# Mutating a helical minibinder against a DUF4145 protein

A lone tryptophan stands out in a site otherwise rich in leucines, alanines and charged side chains. This mostly helical surface belongs to the target, a DUF4145 domain-containing protein from an unclassified Streptomyces, and the binder is a three-helix protein of 77 residues. Every structure and outcome here is predicted by computation; none is measured.

Target sequence: MHTLWGAIDQPDDVIEHSPTGAIVSAWNALQTFAEEILTLYPSVKPRRPMAPGRVPPGELVRMLQQAGLKQDAVALMNALRDLRNTTVHGTAVVTPQAARDFVRGCKTVALLLEELTWPQPNPSGGASH

Starting binder: MDIDEDLKDLRSAAILYFTTASIAEHTDEKSSKSLKKLAKSFLKKIKRLIKKLEKNGIDTKDFIKSIYEDYKEFLER

Computed backbone of the complex, before any changes:
């Protein structure tokens, strides 16, 4: 399995003592993986020249959809982005259980993103069988 | 009628449903409402795919159970 799993996963003591930190770290690991996937799709470009730094999360999801991420996975990834934004802005108290579920969500999206890296992508639904 | 594609779609929808429903259970009320709507859309897709597959003689119960078990193990490892 990819070392990505370890980067998205958060130790129990981090989740218990800093559930907000666990959410941010899991999202950042997911974004790093997604950015690496996008290097396999050079024709997918941001809509505007990017400032130095990371791709904004909304633009990242749009680019992943252009690269072939299915609409349903995009919907979950967008929901995770919204939750992460709520957490970063400090508008809600985050429990350890909420952070665990968020990490699971990131792993789920990563699982579906991993399909974009396979050398022989021939999904039945996208092409003839 | 692509059985393999429908099974892949069912697997993806099931995984997405399990994850989204769990997140909705343990988050703030406003986020939970939107996540429950999303989970319902995944559940509707699951039900549609089950009906389609069963019309073609494919029993989905054991398949969905195996997806849930594999998904839990995979995410914990």
């Amino acid at each position: 399995m990819h070392t990505l799993w370890g980067a998205i996963d958060q130790p129990d003591d981090v989740i218990e003592h800093s559930p907000t930190g666990a959410i941010v770290s899991a999202w950042n690991a997911l974004q790093t993986f997604a950015e690496e996937i996008l290097t396999l799709y050079p024709s997918v470009k941001p809509r505007r020249p990017m400032a130095p730094g990371r791709v904004p999360p909304g633009e990242l999801v749009r680019m992943l959809q252009q690269a072939g991420l299915k609409q349903d996975a995009v919907a979950l990834m967008n929901a995770l982005r919204d939750l992460r934004n709520t957490t970063v802005h400090g508008t809600a108290v985050v429990t350890p259980q909420a952070a665990r579920d968020f990490v699971r969500g990131c792993k789920t999206v990563a699982l579906l993103l991993e399909e974009l890296t396979w050398p022989q992508p021939n999904p039945s639904g996208g092409a003839s069988h | 009628m692509d059985i393999d594609e429908d099974l892949k779609d069912l697997r993806s929808a099931a995984i997405l449903y399990f994850t989204t429903a769990s997140i909705a259970e343990h988050t703030d009320e406003k986020s939970s409402k939107s996540l429950k709507k999303l989970a319902k859309s995944f559940l509707k897709k699951i039900k549609r795919l089950i009906k389609k597959l069963e019309k073609n003689g494919i029993d989905t119960k054991d398949f969905i159970k195996s997806i849930y078990e594999d998904y839990k193990e995979f995410l914990e490892r």

Each design is made from, and compared with, the best binder so far, called the baseline. All mutations are in the binder.

## D4→A

D4, early in helix 1, has no steady contact with the target. With alanine there, predicted affinity is lower. A4 makes no lasting contact either, so the interface does not explain the loss. The starting binder remains the baseline.

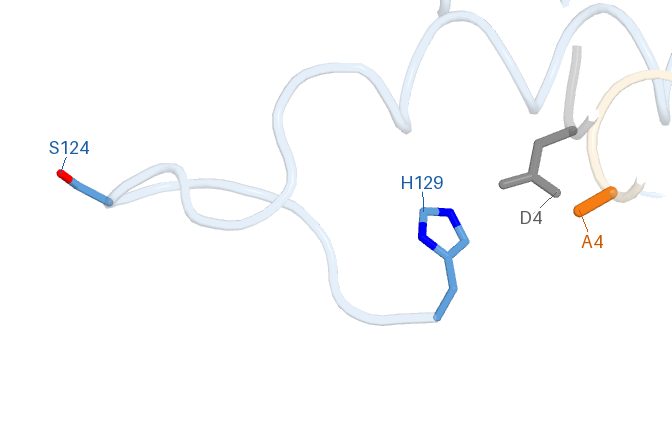
D4→A with target S124 and H129; close-ups show the old side chain in gray, the new one in orange and target residues in blue. These views use one predicted model apiece and draw its polar contacts as dashes; the text goes by what most predictions agree on, which may be fewer bonds.

## H26→F

H26, on helix 1, lies against target Q97 and D101 and hydrogen-bonds to D101. Phenylalanine comes out far behind in the prediction. Its ring touches target Q97, A98 and D101 but cannot donate a hydrogen bond, which probably leaves the carboxylate covered and short of a partner.

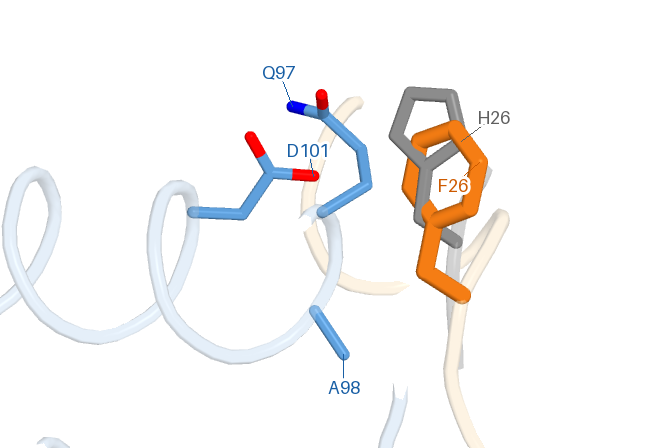
H26→F beside target Q97, A98 and D101.

## L16→F

L16, on helix 1, nestles among target D72, A73, L76 and L112. Predicted affinity is much lower with phenylalanine. The ring keeps those neighbors and reaches target T108, but the binder shifts. Salt bridges form to target K70 and E115, while binder T19 loses its hydrogen bond to T108. The ring seems too bulky for the original fit.

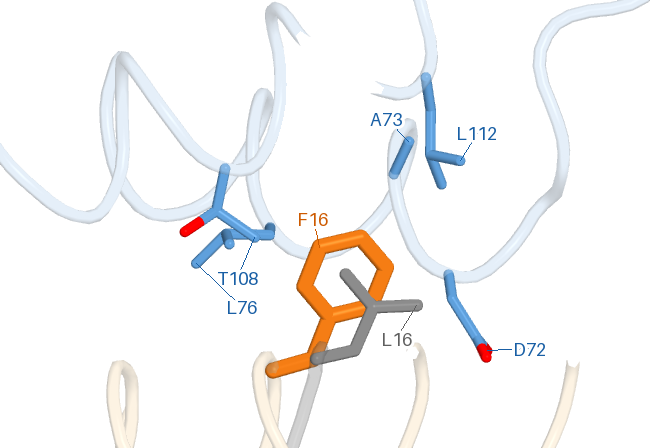
L16→F among target D72, A73, L76, T108 and L112.

## M1→S/S22→K

The terminal M1 has no steady target partner, while S22, on helix 1, hydrogen-bonds to target D101. This design comes out ahead in the prediction and becomes the baseline.

S1 stays free and K22 only grazes D101. Elsewhere, binder D28, L35 and K45 settle against target A92, L83 and D72, respectively, and binder H26 loses its packing against D101. A positive charge near that aspartate may help, but neither mutation is tested alone.

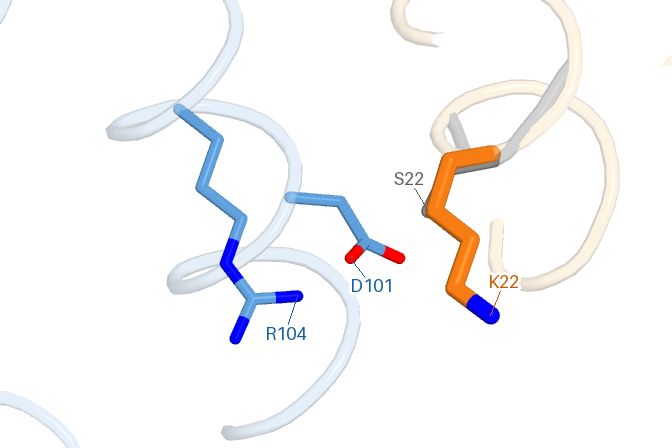
S22→K with target D101 and R104.

## K30→E

K30, on helix 2, does not engage the target. Reversing its charge leaves predicted affinity about the same, and lysine is retained. E30 also finds no partner, which may explain the tolerance. Binder L75 gains a backbone hydrogen bond to target R104, while binder D28 leaves target A92.

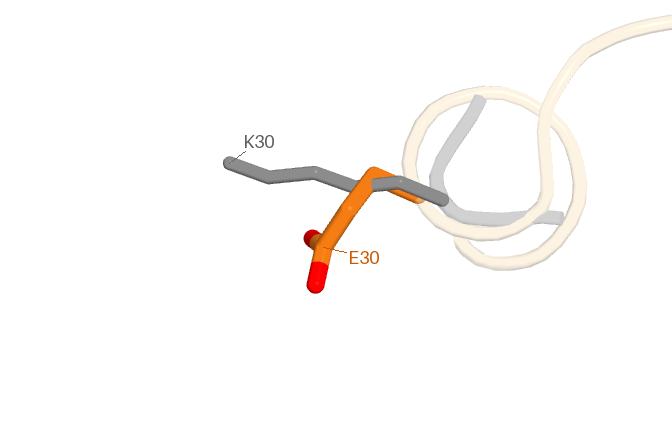
K30→E, with no target residue near enough to draw.

## F42→M/L75→P

F42, on helix 2, rests on target D72, and L75, on helix 3, on target R104. The pair of mutations falls far behind in the prediction. M42 still touches D72, although binder K45 stops packing there. P75 meets target W5 and forms a backbone hydrogen bond to target K107. Proline may distort the helix end, and methionine may replace the ring poorly; their effects cannot be separated.

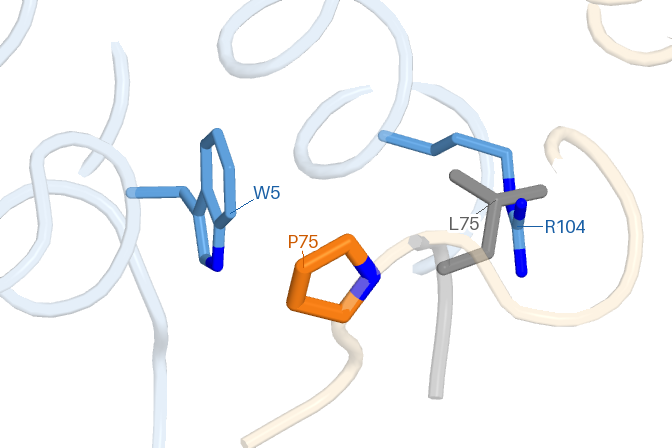
L75→P with target W5 and R104.

## H26→S

In the baseline, H26 touches target Q97 and hydrogen-bonds to target D101. Predicted affinity is higher with serine, which is carried forward. S26 preserves both interactions and adds contact with target A98. Phenylalanine also reaches A98, so the likelier advantage is a small side chain that still satisfies the aspartate.

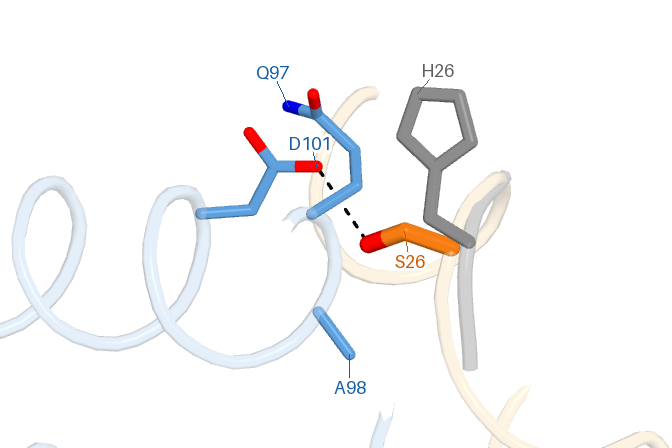
H26→S beside target Q97, A98 and D101.

## S26→L

S26 sits against target Q97 and A98 while hydrogen-bonding to D101. Leucine puts the design far behind in the prediction. No reliable binding arrangement emerges, so its contacts are unknown. As with phenylalanine, nonpolar bulk probably suits this spot beside a carboxylate poorly.

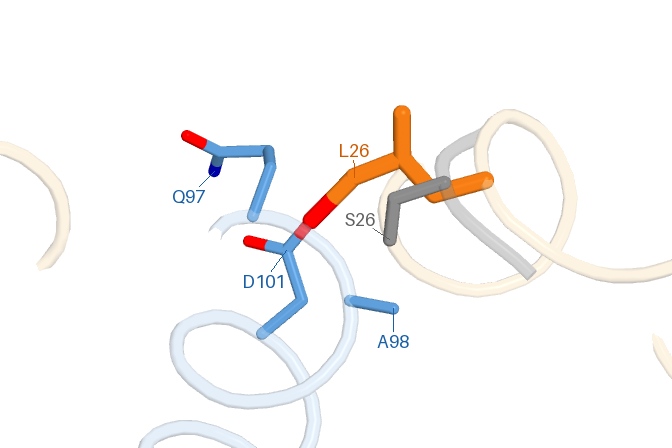
S26→L with target Q97, A98 and D101.

## K8→R

K8, on helix 1, holds no persistent contact with the target. Arginine comes out about level in the prediction and is not adopted. It keeps the positive charge and likewise forms no steady interaction, so the target presumably meets much the same surface.

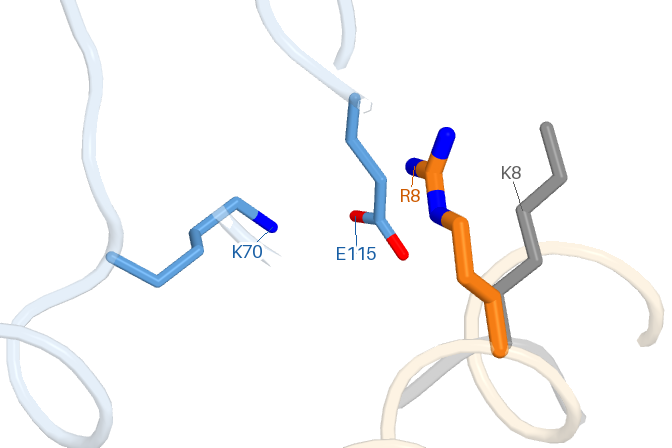
K8→R with target K70 and E115.

## F42→Y

The ring of F42 lies against target D72. Adding a hydroxyl makes little difference to predicted affinity, and the baseline keeps phenylalanine. Y42 retains the packing and hydrogen-bonds to the target backbone at D72 and L76. These bonds may only repay the cost of taking the hydroxyl out of water.

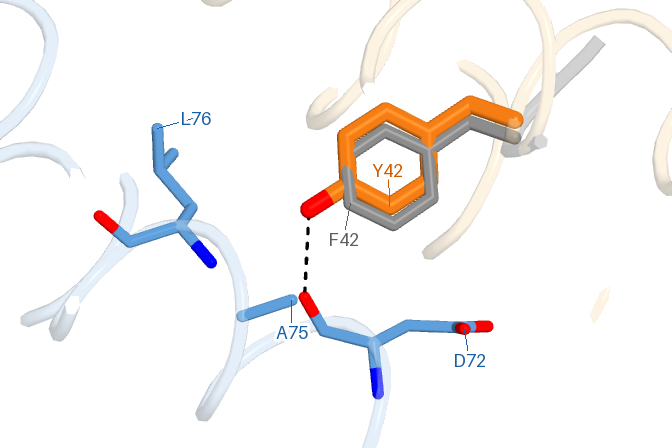
F42→Y beside target D72, A75 and L76.

## L38→K

L38, on helix 2, covers target A75. With lysine, predicted affinity is far lower. K38 touches target A79 instead. An alanine methyl group offers nothing to a charge, so the mutation likely gives up a hydrophobic match without gaining an electrostatic one.

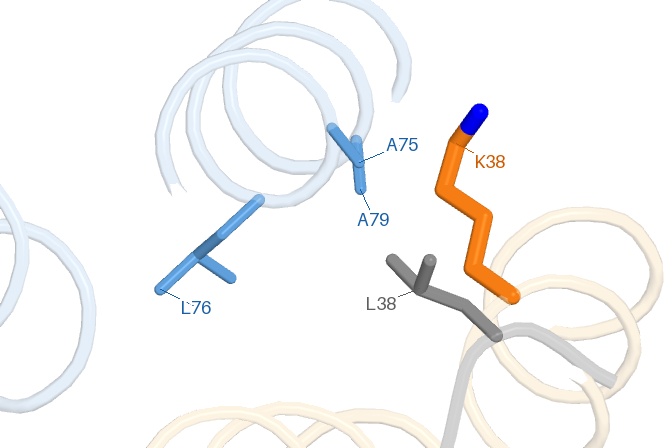
L38→K with target A75, L76 and A79.

## K22→S/S26→N

K22 brushes target D101, while S26 hydrogen-bonds to it and touches target Q97 and A98. The design comes out behind in the prediction. Both new residues hydrogen-bond to D101, and N26 lies against Q97 and D101 but not A98. Losing the positive charge or the compact serine could outweigh the added bond; this pair alone cannot say which.

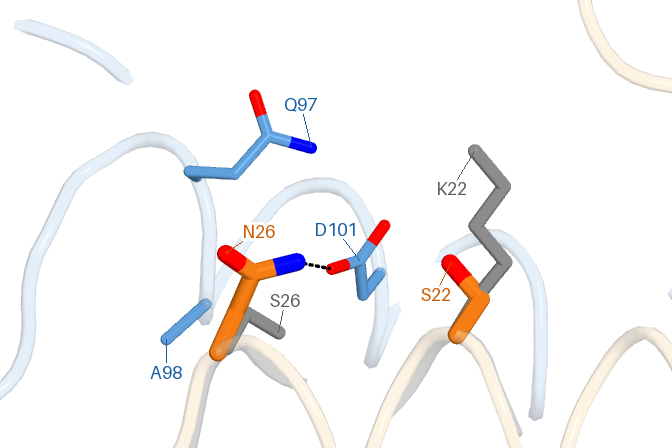
K22→S/S26→N beside target Q97, A98 and D101.

## S26→L/R77→Q

S26 hydrogen-bonds to target D101 beside Q97 and A98, and the terminal R77 makes a backbone hydrogen bond to target K107. Predicted affinity is much lower after both are replaced, and the binder cannot be placed with confidence. S26→L does the same on its own and is probably sufficient here, leaving the effect of R77→Q unknown.

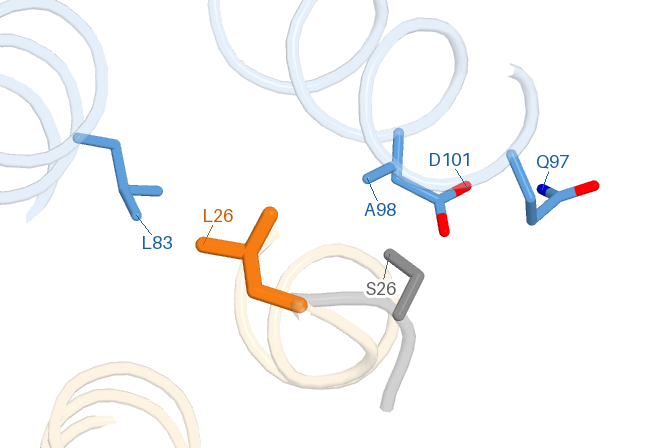
S26→L laid onto the earlier design's pose, with target L83, Q97, A98 and D101.

## L35→A/F74→V

L35, on helix 2, meets target L83, and F74, on helix 3, leans on target W5 and K107. Shrinking both leaves the design far behind in the prediction. A35 loses steady contact, V74 only skims K107, and binder L16 parts from target A73. Lost hydrophobic packing is the likely cause, though each mutation's share is unclear.

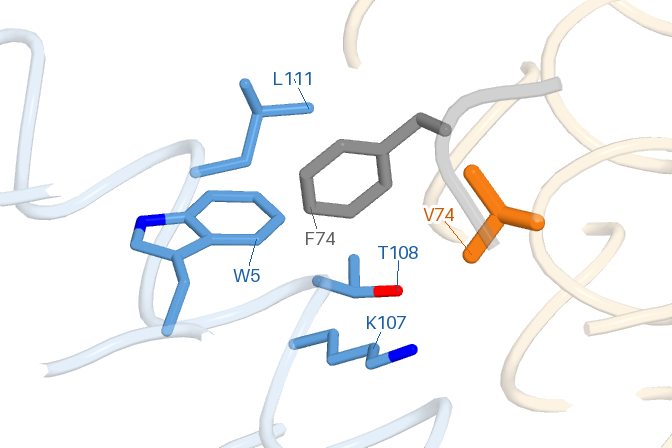
F74→V with target W5, K107, T108 and L111.

## T19→A

T19, on helix 1, both touches and hydrogen-bonds to target T108. Alanine comes out ahead in the prediction and joins the baseline. A19 gives up the bond but stays against T108, and binder Y71, on helix 3, now packs there too. The smaller side chain may let the surfaces fit more closely, which could be worth more than the lost bond.

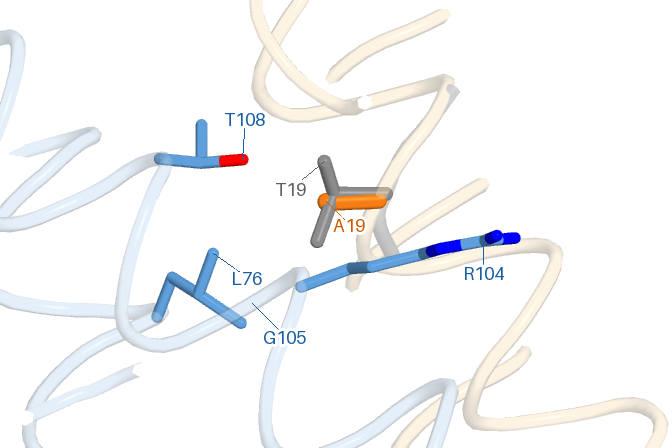
T19→A with target L76, R104, G105 and T108.

## T20→Y

T20, on helix 1, makes only glancing contact with target L76. Tyrosine gives a far lower predicted affinity. The model finds no dependable placement for the binder, so contacts cannot explain the result. There may simply be no room for a large ring here.

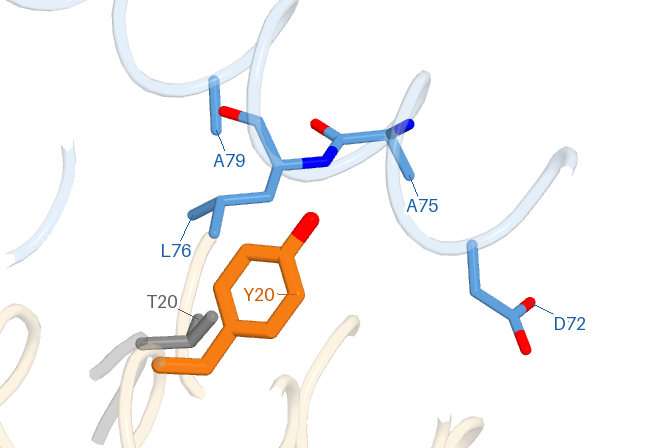
T20→Y with target D72, A75, L76 and A79.

## S12→Y/A19→L

S12, on helix 1, just reaches target L112, and A19 rests on target T108. Enlarging both sends the design far behind in the prediction.

Y12 covers L112 and hydrogen-bonds to target E115, while L19 spreads over target L76, R104, G105 and T108. However, binder E5 and R11 lose their salt bridges to target K70 and E115, binder I15 leaves T108, and binder R77 nears the like charge of R104. The added bulk may disturb the wider fit, though neither mutation is isolated.

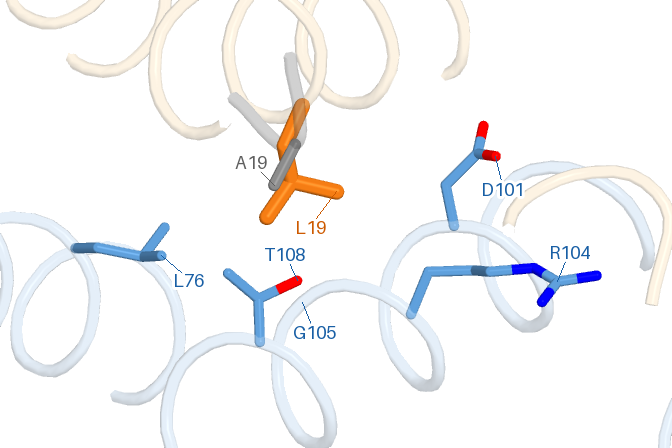
A19→L among target L76, D101, R104, G105 and T108.

## S26→N/S66→K

S26 contacts target Q97 and A98 and hydrogen-bonds to D101, whereas S66, on helix 3, has no steady target contact. Predicted affinity is essentially unchanged, and the baseline stands. N26 keeps the Q97 contact and the D101 bond, and K66 stays free. Unless K66 masks a loss, asparagine appears acceptable, which suggests that K22→S contributes to the earlier setback of K22→S/S26→N.

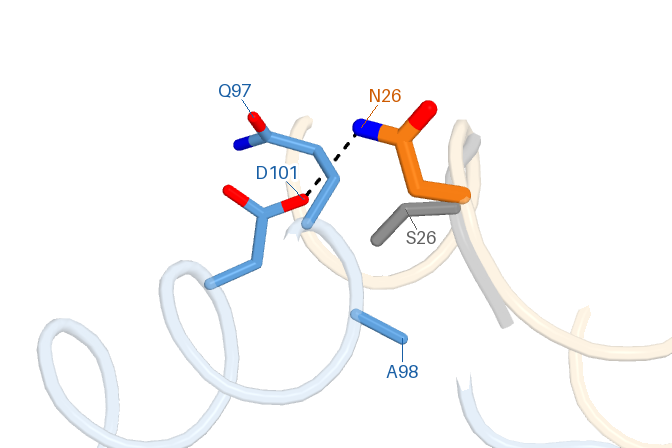
S26→N beside target Q97, A98 and D101.

## The final design: M1→S/T19→A/S22→K/H26→S

The best design is the baseline reached with T19→A. Its predicted affinity is far higher than that of the starting binder, and its interface is modelled with confidence.

Final binder: SDIDEDLKDLRSAAILYFATAKIAESTDEKSSKSLKKLAKSFLKKIKRLIKKLEKNGIDTKDFIKSIYEDYKEFLER

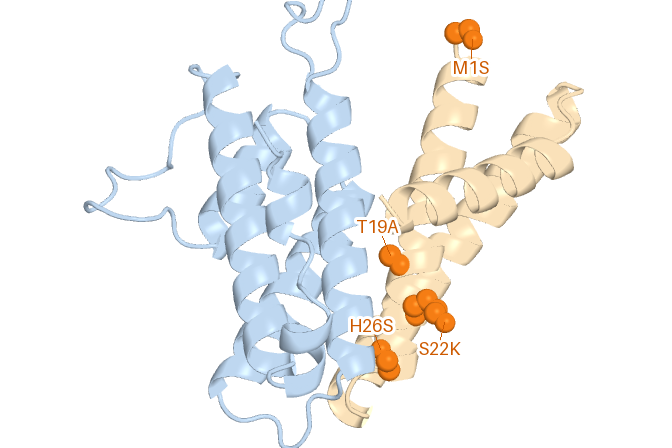
The whole final complex, with the target pale blue, the binder pale orange and side chains that differ from the start as orange spheres.

## What this target wants from a binder

Around target D101, the predictions favor a compact hydrogen-bond donor at binder position 26, particularly serine, and more tentatively a lysine at 22. Opposite target T108, they favor alanine at 19, with binder I15 and Y71 packing alongside.

Elsewhere they favor hydrophobic side chains of matching size: leucine at 16 against target A73, L76 and L112, and leucine at 38 over target A75. Binder L35 and F74, facing target L83 and W5, appear valuable when judged as a pair. Either phenylalanine or tyrosine serves at 42. Binder E5, R11 and K45 complete the modelled interface with salt bridges to target K70, E115 and D72, although none is tested directly.

The predictions disfavor nonpolar bulk at 26, aromatic rings at 16 and 20, and lysine at 38. Paired mutations also argue for caution with proline at 75 and with enlarging 12 and 19. On this surface, added contacts do not by themselves raise predicted affinity; a side chain seems to help most when it lets its neighbors fit.